Fitting a minibinder to 6-phospho 3-hexuloisomerase

On bacterial 6-phospho 3-hexuloisomerase, a helix with an acidic, polar face runs beside a few loops. A 63-residue minibinder covers this surface with its two helices. The structures and binding outcomes here all come from computation, not measurement.

The target sequence is: METSQYLSEVIKELQFVPQLISDTESEQLIHSIAAANKVFVAGAGRSGFMIRSLAMRLMHMGIQAYVVGETVTPGLSEGDLLIIGSGSGETKSLASMADKAKKLGASLALLTTSPESTIGKLADIIVKLPGAPKDPSNKNYQTIQPMGSLFEQTLLLYGDALVLRTMKLRKLTSESMYGQHANLE

The starting binder is: RLTEREFRRQLEALLERTVREMDGAFAEYRRDKSISARDLTRAQKDIHTRARREEQALKARYQ

Predicted structure:
């Protein structure tokens, strides 16, 4: 199977994702983002890359969005929102971060395949995404891809869909968001 | 069985009710000092569970 055929298989796997997404969970997340003073995002590995792309789009929409651990990241406080992207919901550094956020009085959202995870038990808002790592017992969404690739792809595309829904609710256009894009380039 | 237009209309109404319920939970928390932060989190989780169940039932009537 050549690269283009593998890309076709990846796209085919992703075509099952929309029917597995909850719009009520998504609307709750959008509402929490809008209500927050500041929004912080965190994730590990490739999930971290995908959640950082969401933070950039939130900033384009005029939201104070930050990536945990970057040089210019302010402190998290009460009234802020931490959004964690984690397939397992069990990553030790993210679980520690989630616990600290809750102790500081912040809201916690988790985008995960595992709502009943350690982080999921702490979260105020959970969005269940498909794409769990390969598990012979999971027959609802099989994948040929390694590790959490399908979840990570879903996280990126879900973030983009969330942005489109948020733009509709706020009556934003690509033109209005361009004015908030980095303009020194 | 719902048409696509009827499904979308009912789904949008569900989303609006869900947001209003969340707003109500926050307003009650701010107004009533006897409501703890843990009580608010539980209320949000209850709203989530009920909304998710209603959404699933609505999808079953469309599909």

Each variant is made from the incumbent, the best design so far, and every substitution is in the binder.

Briefly, what does A to W at position 37 do to binding? It impairs it, in the prediction. The alanine, on the second helix, has no stable partner, while tryptophan lies against target E78 and G79. Other contacts appear too, but binder T41 and H48 lose their hydrogen bonds to target D124 and E25. Accommodating the ring may unsettle the rest of the helix.

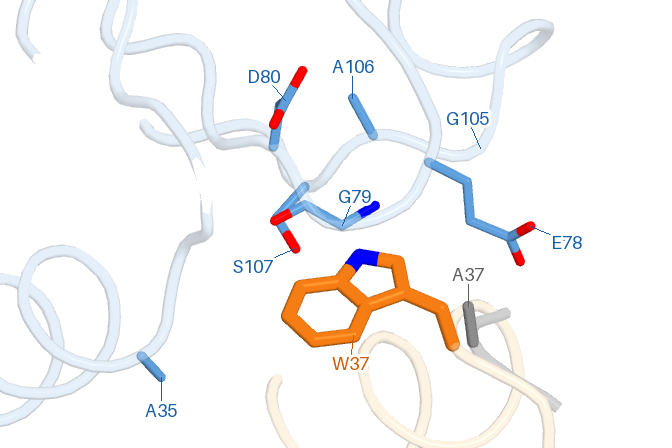
A (gray) to W (orange) at position 37, with target residues including E78 and G79 in blue and the old binder overlaid on the new pose. Only one of the repeated predictions is pictured each time, with dashes for its possible hydrogen bonds; a bond that most other predictions lack is treated as absent in the text.

Does T to R at position 41 favour binding or disfavour it? The model disfavours it. Threonine sits against target D124 and hydrogen bonds to it. Arginine might seem a natural partner for that acid, but it ends up near the positive target K102. The lost bond and the repulsion probably both hurt.

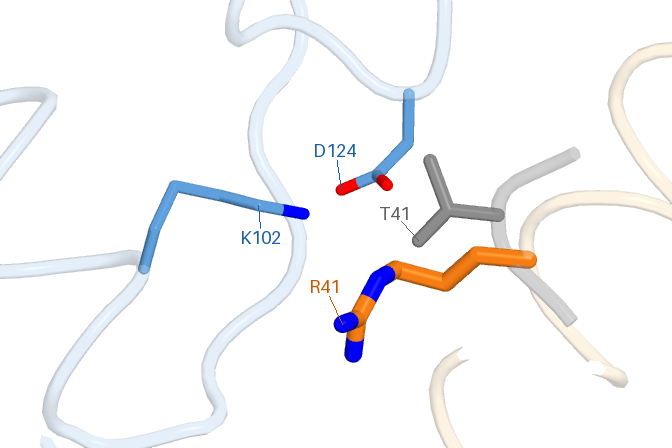
T to R at position 41, with target K102 and D124.

Up, down or flat: binding after L to S at position 14, A to Y at 51, R to T at 52 and K to S at 59? Far down, as computed. In the incumbent, binder L14 and A51 rest on target T24, binder R52 forms a salt bridge with target E25, and binder K59 bonds to the backbone of target I21. The variant cannot be placed reliably, and no single substitution can be blamed.

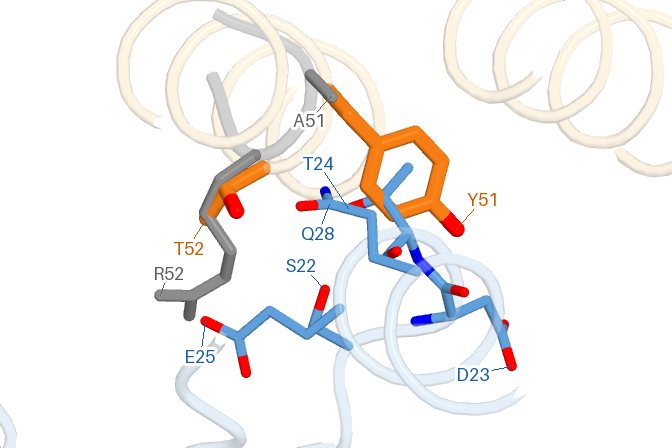
R to T at position 52 and A to Y at 51, overlaid on the earlier pose, with target S22, T24 and E25.

What do K to Q at position 45 and E to N at 55 do to binding? They are predicted to impair it severely. Binder E55 hydrogen bonds to target S22 and T24 and to the backbone of target D23 and T24. This resembles helix capping, in which a carboxylate satisfies the exposed amides at the start of a helix. The shorter, neutral asparagine instead meets target H31 in a different pose, and position 45 gives up its bond to the backbone of target K121.

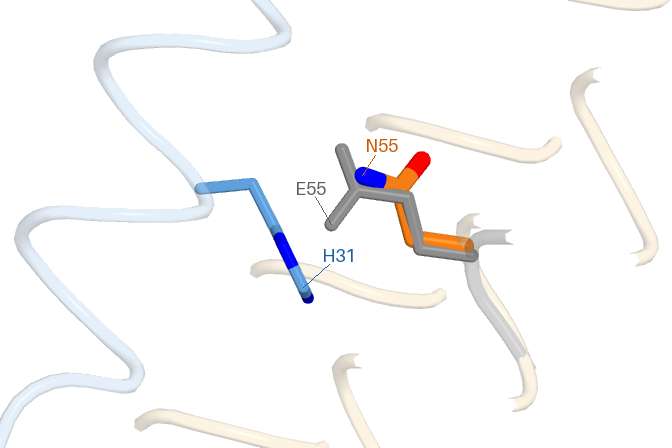
E to N at position 55, with target H31 and the old binder overlaid on the new pose.

Do T to Q at position 18 and M to L at 22 favour binding or disfavour it? They strongly favour it in the model, and this variant becomes the incumbent. On the first helix, threonine simply leaned on target Q28, whereas the longer glutamine hydrogen bonds to it and to the backbone of target T24. Leucine settles against target Q28 and H31, which methionine only grazed, and binder F26 now reaches target A35. Either substitution, or both, could be responsible.

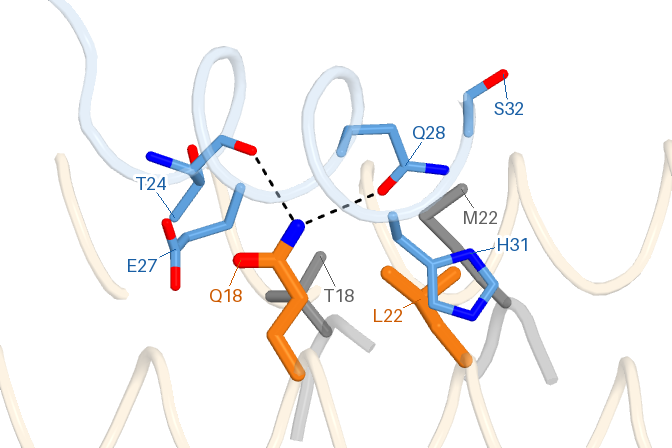
T to Q at position 18 and M to L at 22, with target T24, Q28 and H31.

Is binding up, down or flat after Q to L at position 18, T to E at 41, E to D at 55 and K to R at 59? Down, by prediction. The binder shifts, putting its L18 on target A34 and A35, its D55 on target H31 and its R59 by target D124 and I125, while its E41 finds no steady partner. Aspartate keeps the charge at 55 but not the bonds, which hints that reach matters too.

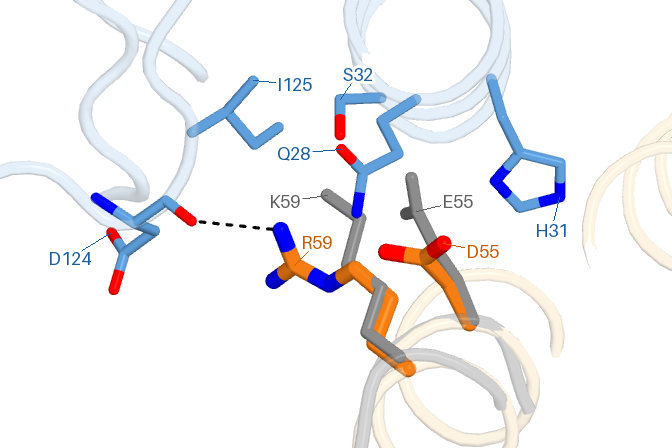
E to D at position 55 and K to R at 59, with target H31, D124 and I125 and the old binder overlaid on the new pose.

How do L to K at position 11, A to M at 37, H to Q at 48 and E to R at 55 affect binding? They greatly impair predicted binding, and no dependable arrangement emerges. Binder L11 had rested on target D23, and binder H48 on target T24, E25 and Q28. The charge reversal at 55 is a plausible culprit, since arginine cannot accept hydrogen bonds as glutamate does, but it is not tested alone.

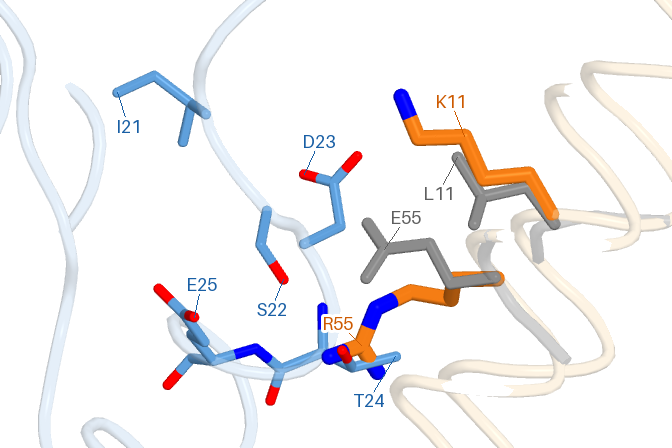
E to R at position 55 and L to K at 11, overlaid on the earlier pose, with target I21 through E25.

Do Q to T at position 18, F to I at 26, K to R at 45 and H to Q at 48 favour binding or disfavour it? Neither, it seems from the prediction, so the incumbent stays. Position 18 loses its hydrogen bonds and position 26 leaves target A35. Meanwhile, binder R45 bonds to the backbone of target G120 and A123, and binder Q48 to target Q28 and the backbone of target I126. Gains and losses may cancel.

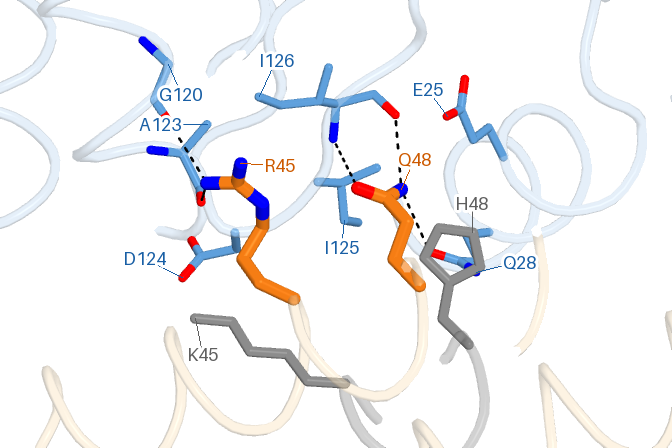
H to Q at position 48 and K to R at 45, with target Q28, G120, A123 and I126.

Up, down or flat: binding after L to V at position 14? Up, as modelled, and the valine is carried forward. Both side chains only brush target T24, so the contacts do not explain the gain.

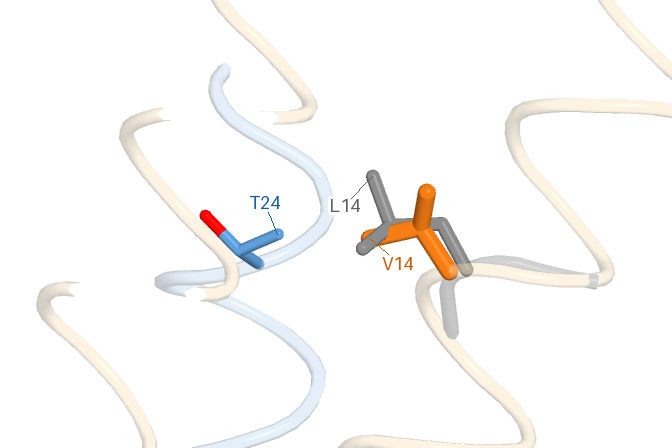
L to V at position 14, with target T24.

What happens to binding with Q to T at position 18, Q to N at 44, H to Q at 48 and R to A at 53? It is expected to suffer badly. Position 18 lets go of target T24 and Q28, and position 44 loses its backbone bond to target Q28. Binder Q48 bonds to target Q28 but leaves target T24 and E25, while position 53 has no stable contact either way. The same substitutions at 18 and 48 were tolerated earlier, so their context appears to matter.

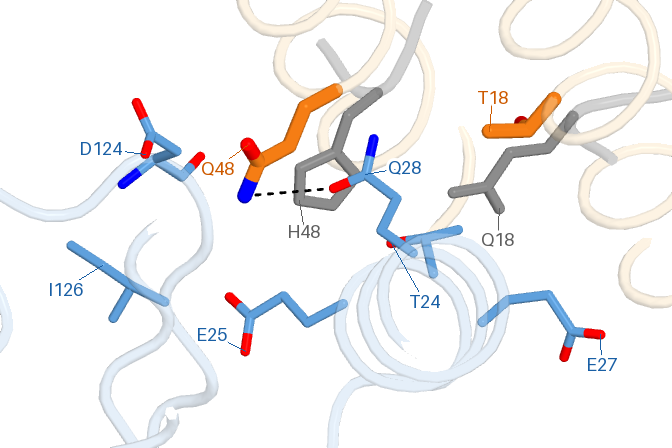
H to Q at position 48 and Q to T at 18, with target T24, E25 and Q28.

Do K to E at position 45 and H to N at 48 favour binding or disfavour it? The prediction strongly disfavours them. Lysine lay against target D124, while glutamate, perhaps repelled by that acid, makes no lasting contact. Asparagine retains only target Q28 among the histidine's partners. The first helix loses contacts as well, including the salt bridge from binder E12 to target R165.

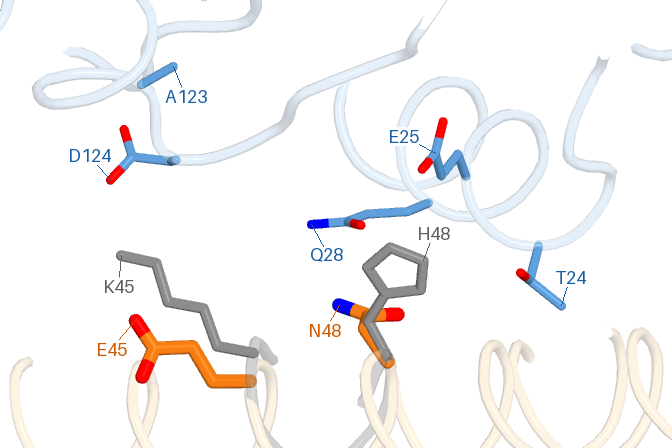
H to N at position 48 and K to E at 45, with target E25, Q28 and D124.

Is binding up, down or flat after E to Y at position 12? Sharply down, in the model. Neutral tyrosine cannot replace the glutamate's salt bridge with target R165, and binder L11 also slips off target D23. Because this substitution comes alone, it suggests that an acidic partner for that arginine helps anchor the first helix.

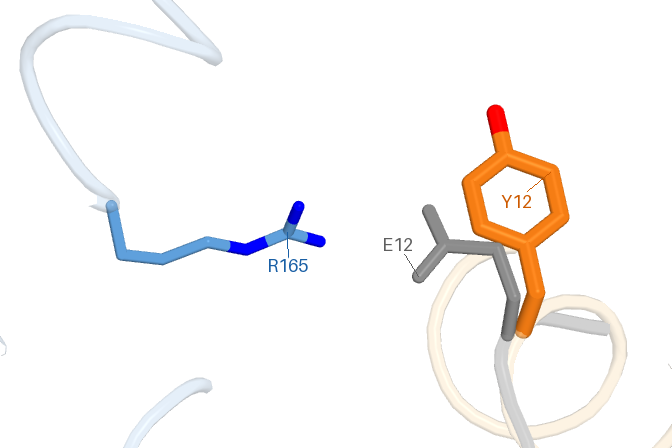
E to Y at position 12, with target R165.

Briefly, what do H to S at position 48 and E to R at 55 do to binding? They impair it heavily, as computed, leaving the binder's placement uncertain. Serine is too small to span target T24, E25 and Q28 as histidine did, and arginine again displaces the carboxylate bonded to target S22 and T24. Suspicion of the change at 55 grows, though it is still not isolated.

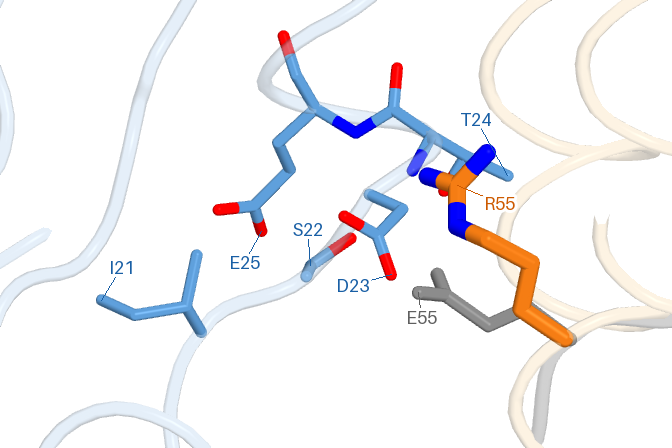
E to R at position 55, overlaid on the earlier pose, with target I21 through E25.

Does L to K at position 11, by itself, favour binding or disfavour it? It strongly disfavours predicted binding. Lysine keeps the leucine's contact with target D23 and even adds a salt bridge. However, binder E12 parts from target R165, and binder Q18 and Q44 lose their bonds to target Q28. The new charge pair apparently fails to repay those losses.

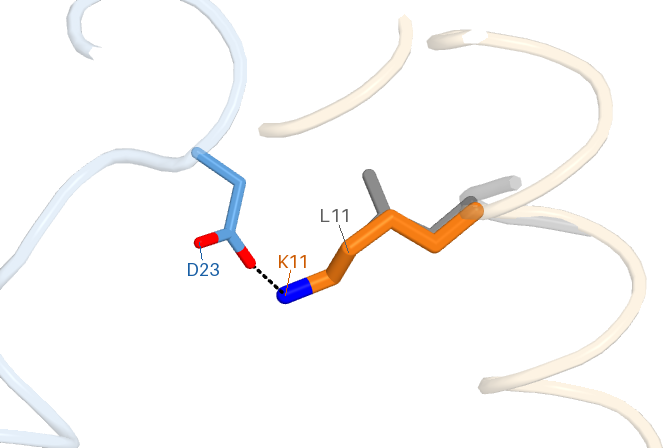
L to K at position 11, with target D23.

Up, down or flat: binding after L to K at position 11, V to D at 19, A to W at 37 and H to A at 48? Up, by prediction, making this the incumbent. Binder K11 again pairs with target D23, and binder E12 again loses target R165. This time binder D19 takes over that arginine and bonds to target H31, despite lying near the acidic target E27 that valine only skimmed.

Tryptophan nestles among target A35, A36, E78, G79 and S107, hydrogen bonding to target S107 and the backbone of target D80. Binder A48 touches just target Q28. The substitutions at 11 and 37 each lowered predicted binding alone, so perhaps the replacement salt bridge rescues one and the smaller residue at 48 lets the other seat properly. No variant separates these effects.

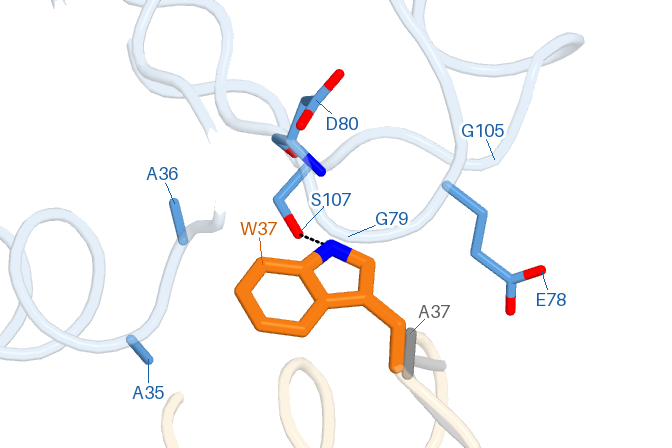
A to W at position 37, with target A35, A36, E78, G79, D80 and S107 and the old binder overlaid on the new pose.

What does R to P at position 38 do to binding? It impairs it drastically in the model. Arginine hardly reaches target E78, yet with proline the binder finds no trustworthy position. Proline lacks a backbone amide hydrogen and probably distorts the second helix right beside binder W37.

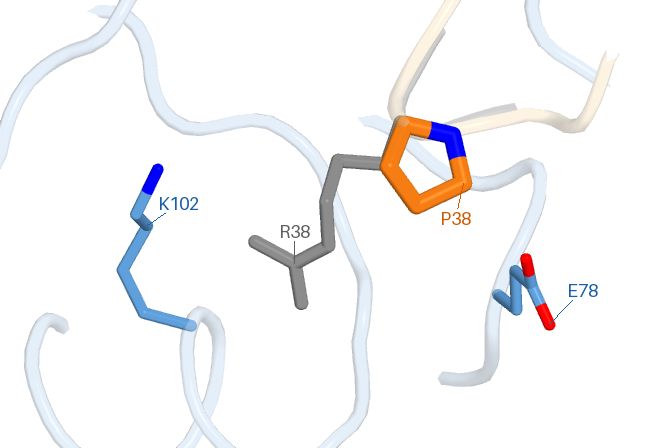
R to P at position 38, overlaid on the earlier pose, with target E78 and K102.

The best design overall carries K11, V14, Q18, D19, L22, W37 and A48. Its interface is modelled with confidence, and it is predicted to bind far better than the starting binder.

Its sequence is: RLTEREFRRQKEAVLERQDRELDGAFAEYRRDKSISWRDLTRAQKDIATRARREEQALKARYQ

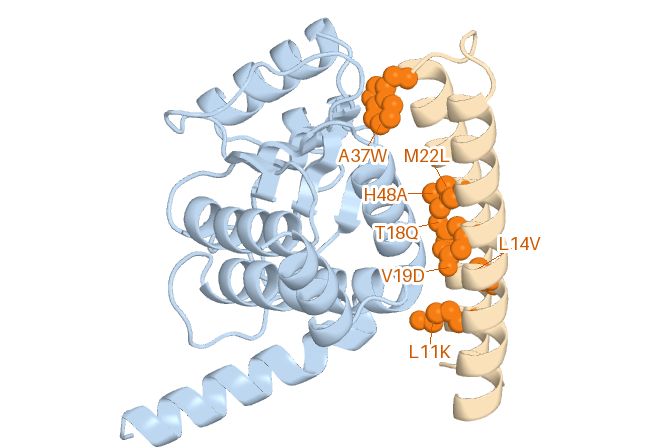
The final complex, with the target pale blue, the binder pale orange and side chains that differ from the start as orange spheres.

On the binder's first helix, the predictions favour an acid within reach of target R165, from position 12 or 19. They also favour glutamine at 18, bonding to the backbone of target T24, together with leucine at 22 against target H31. Binder L15 and F26 supply nonpolar contact with target T24 and A35, and valine is preferred to leucine at 14 for reasons that remain unclear.

On the second helix, they favour glutamate at 55 beside target S22 through T24, since every variant that replaces it loses or changes the pose. Binder R52 and K59 provide basic partners for target E25 and the backbone of target I21, and a small polar threonine at 41 suits the spot by target D124. Tryptophan at 37 and lysine at 11 are favoured only in the combination that includes aspartate at 19 and alanine at 48. The predictions argue against arginine at 41 or 55, proline at 38, and any new contact that leaves target R165 without an acidic partner.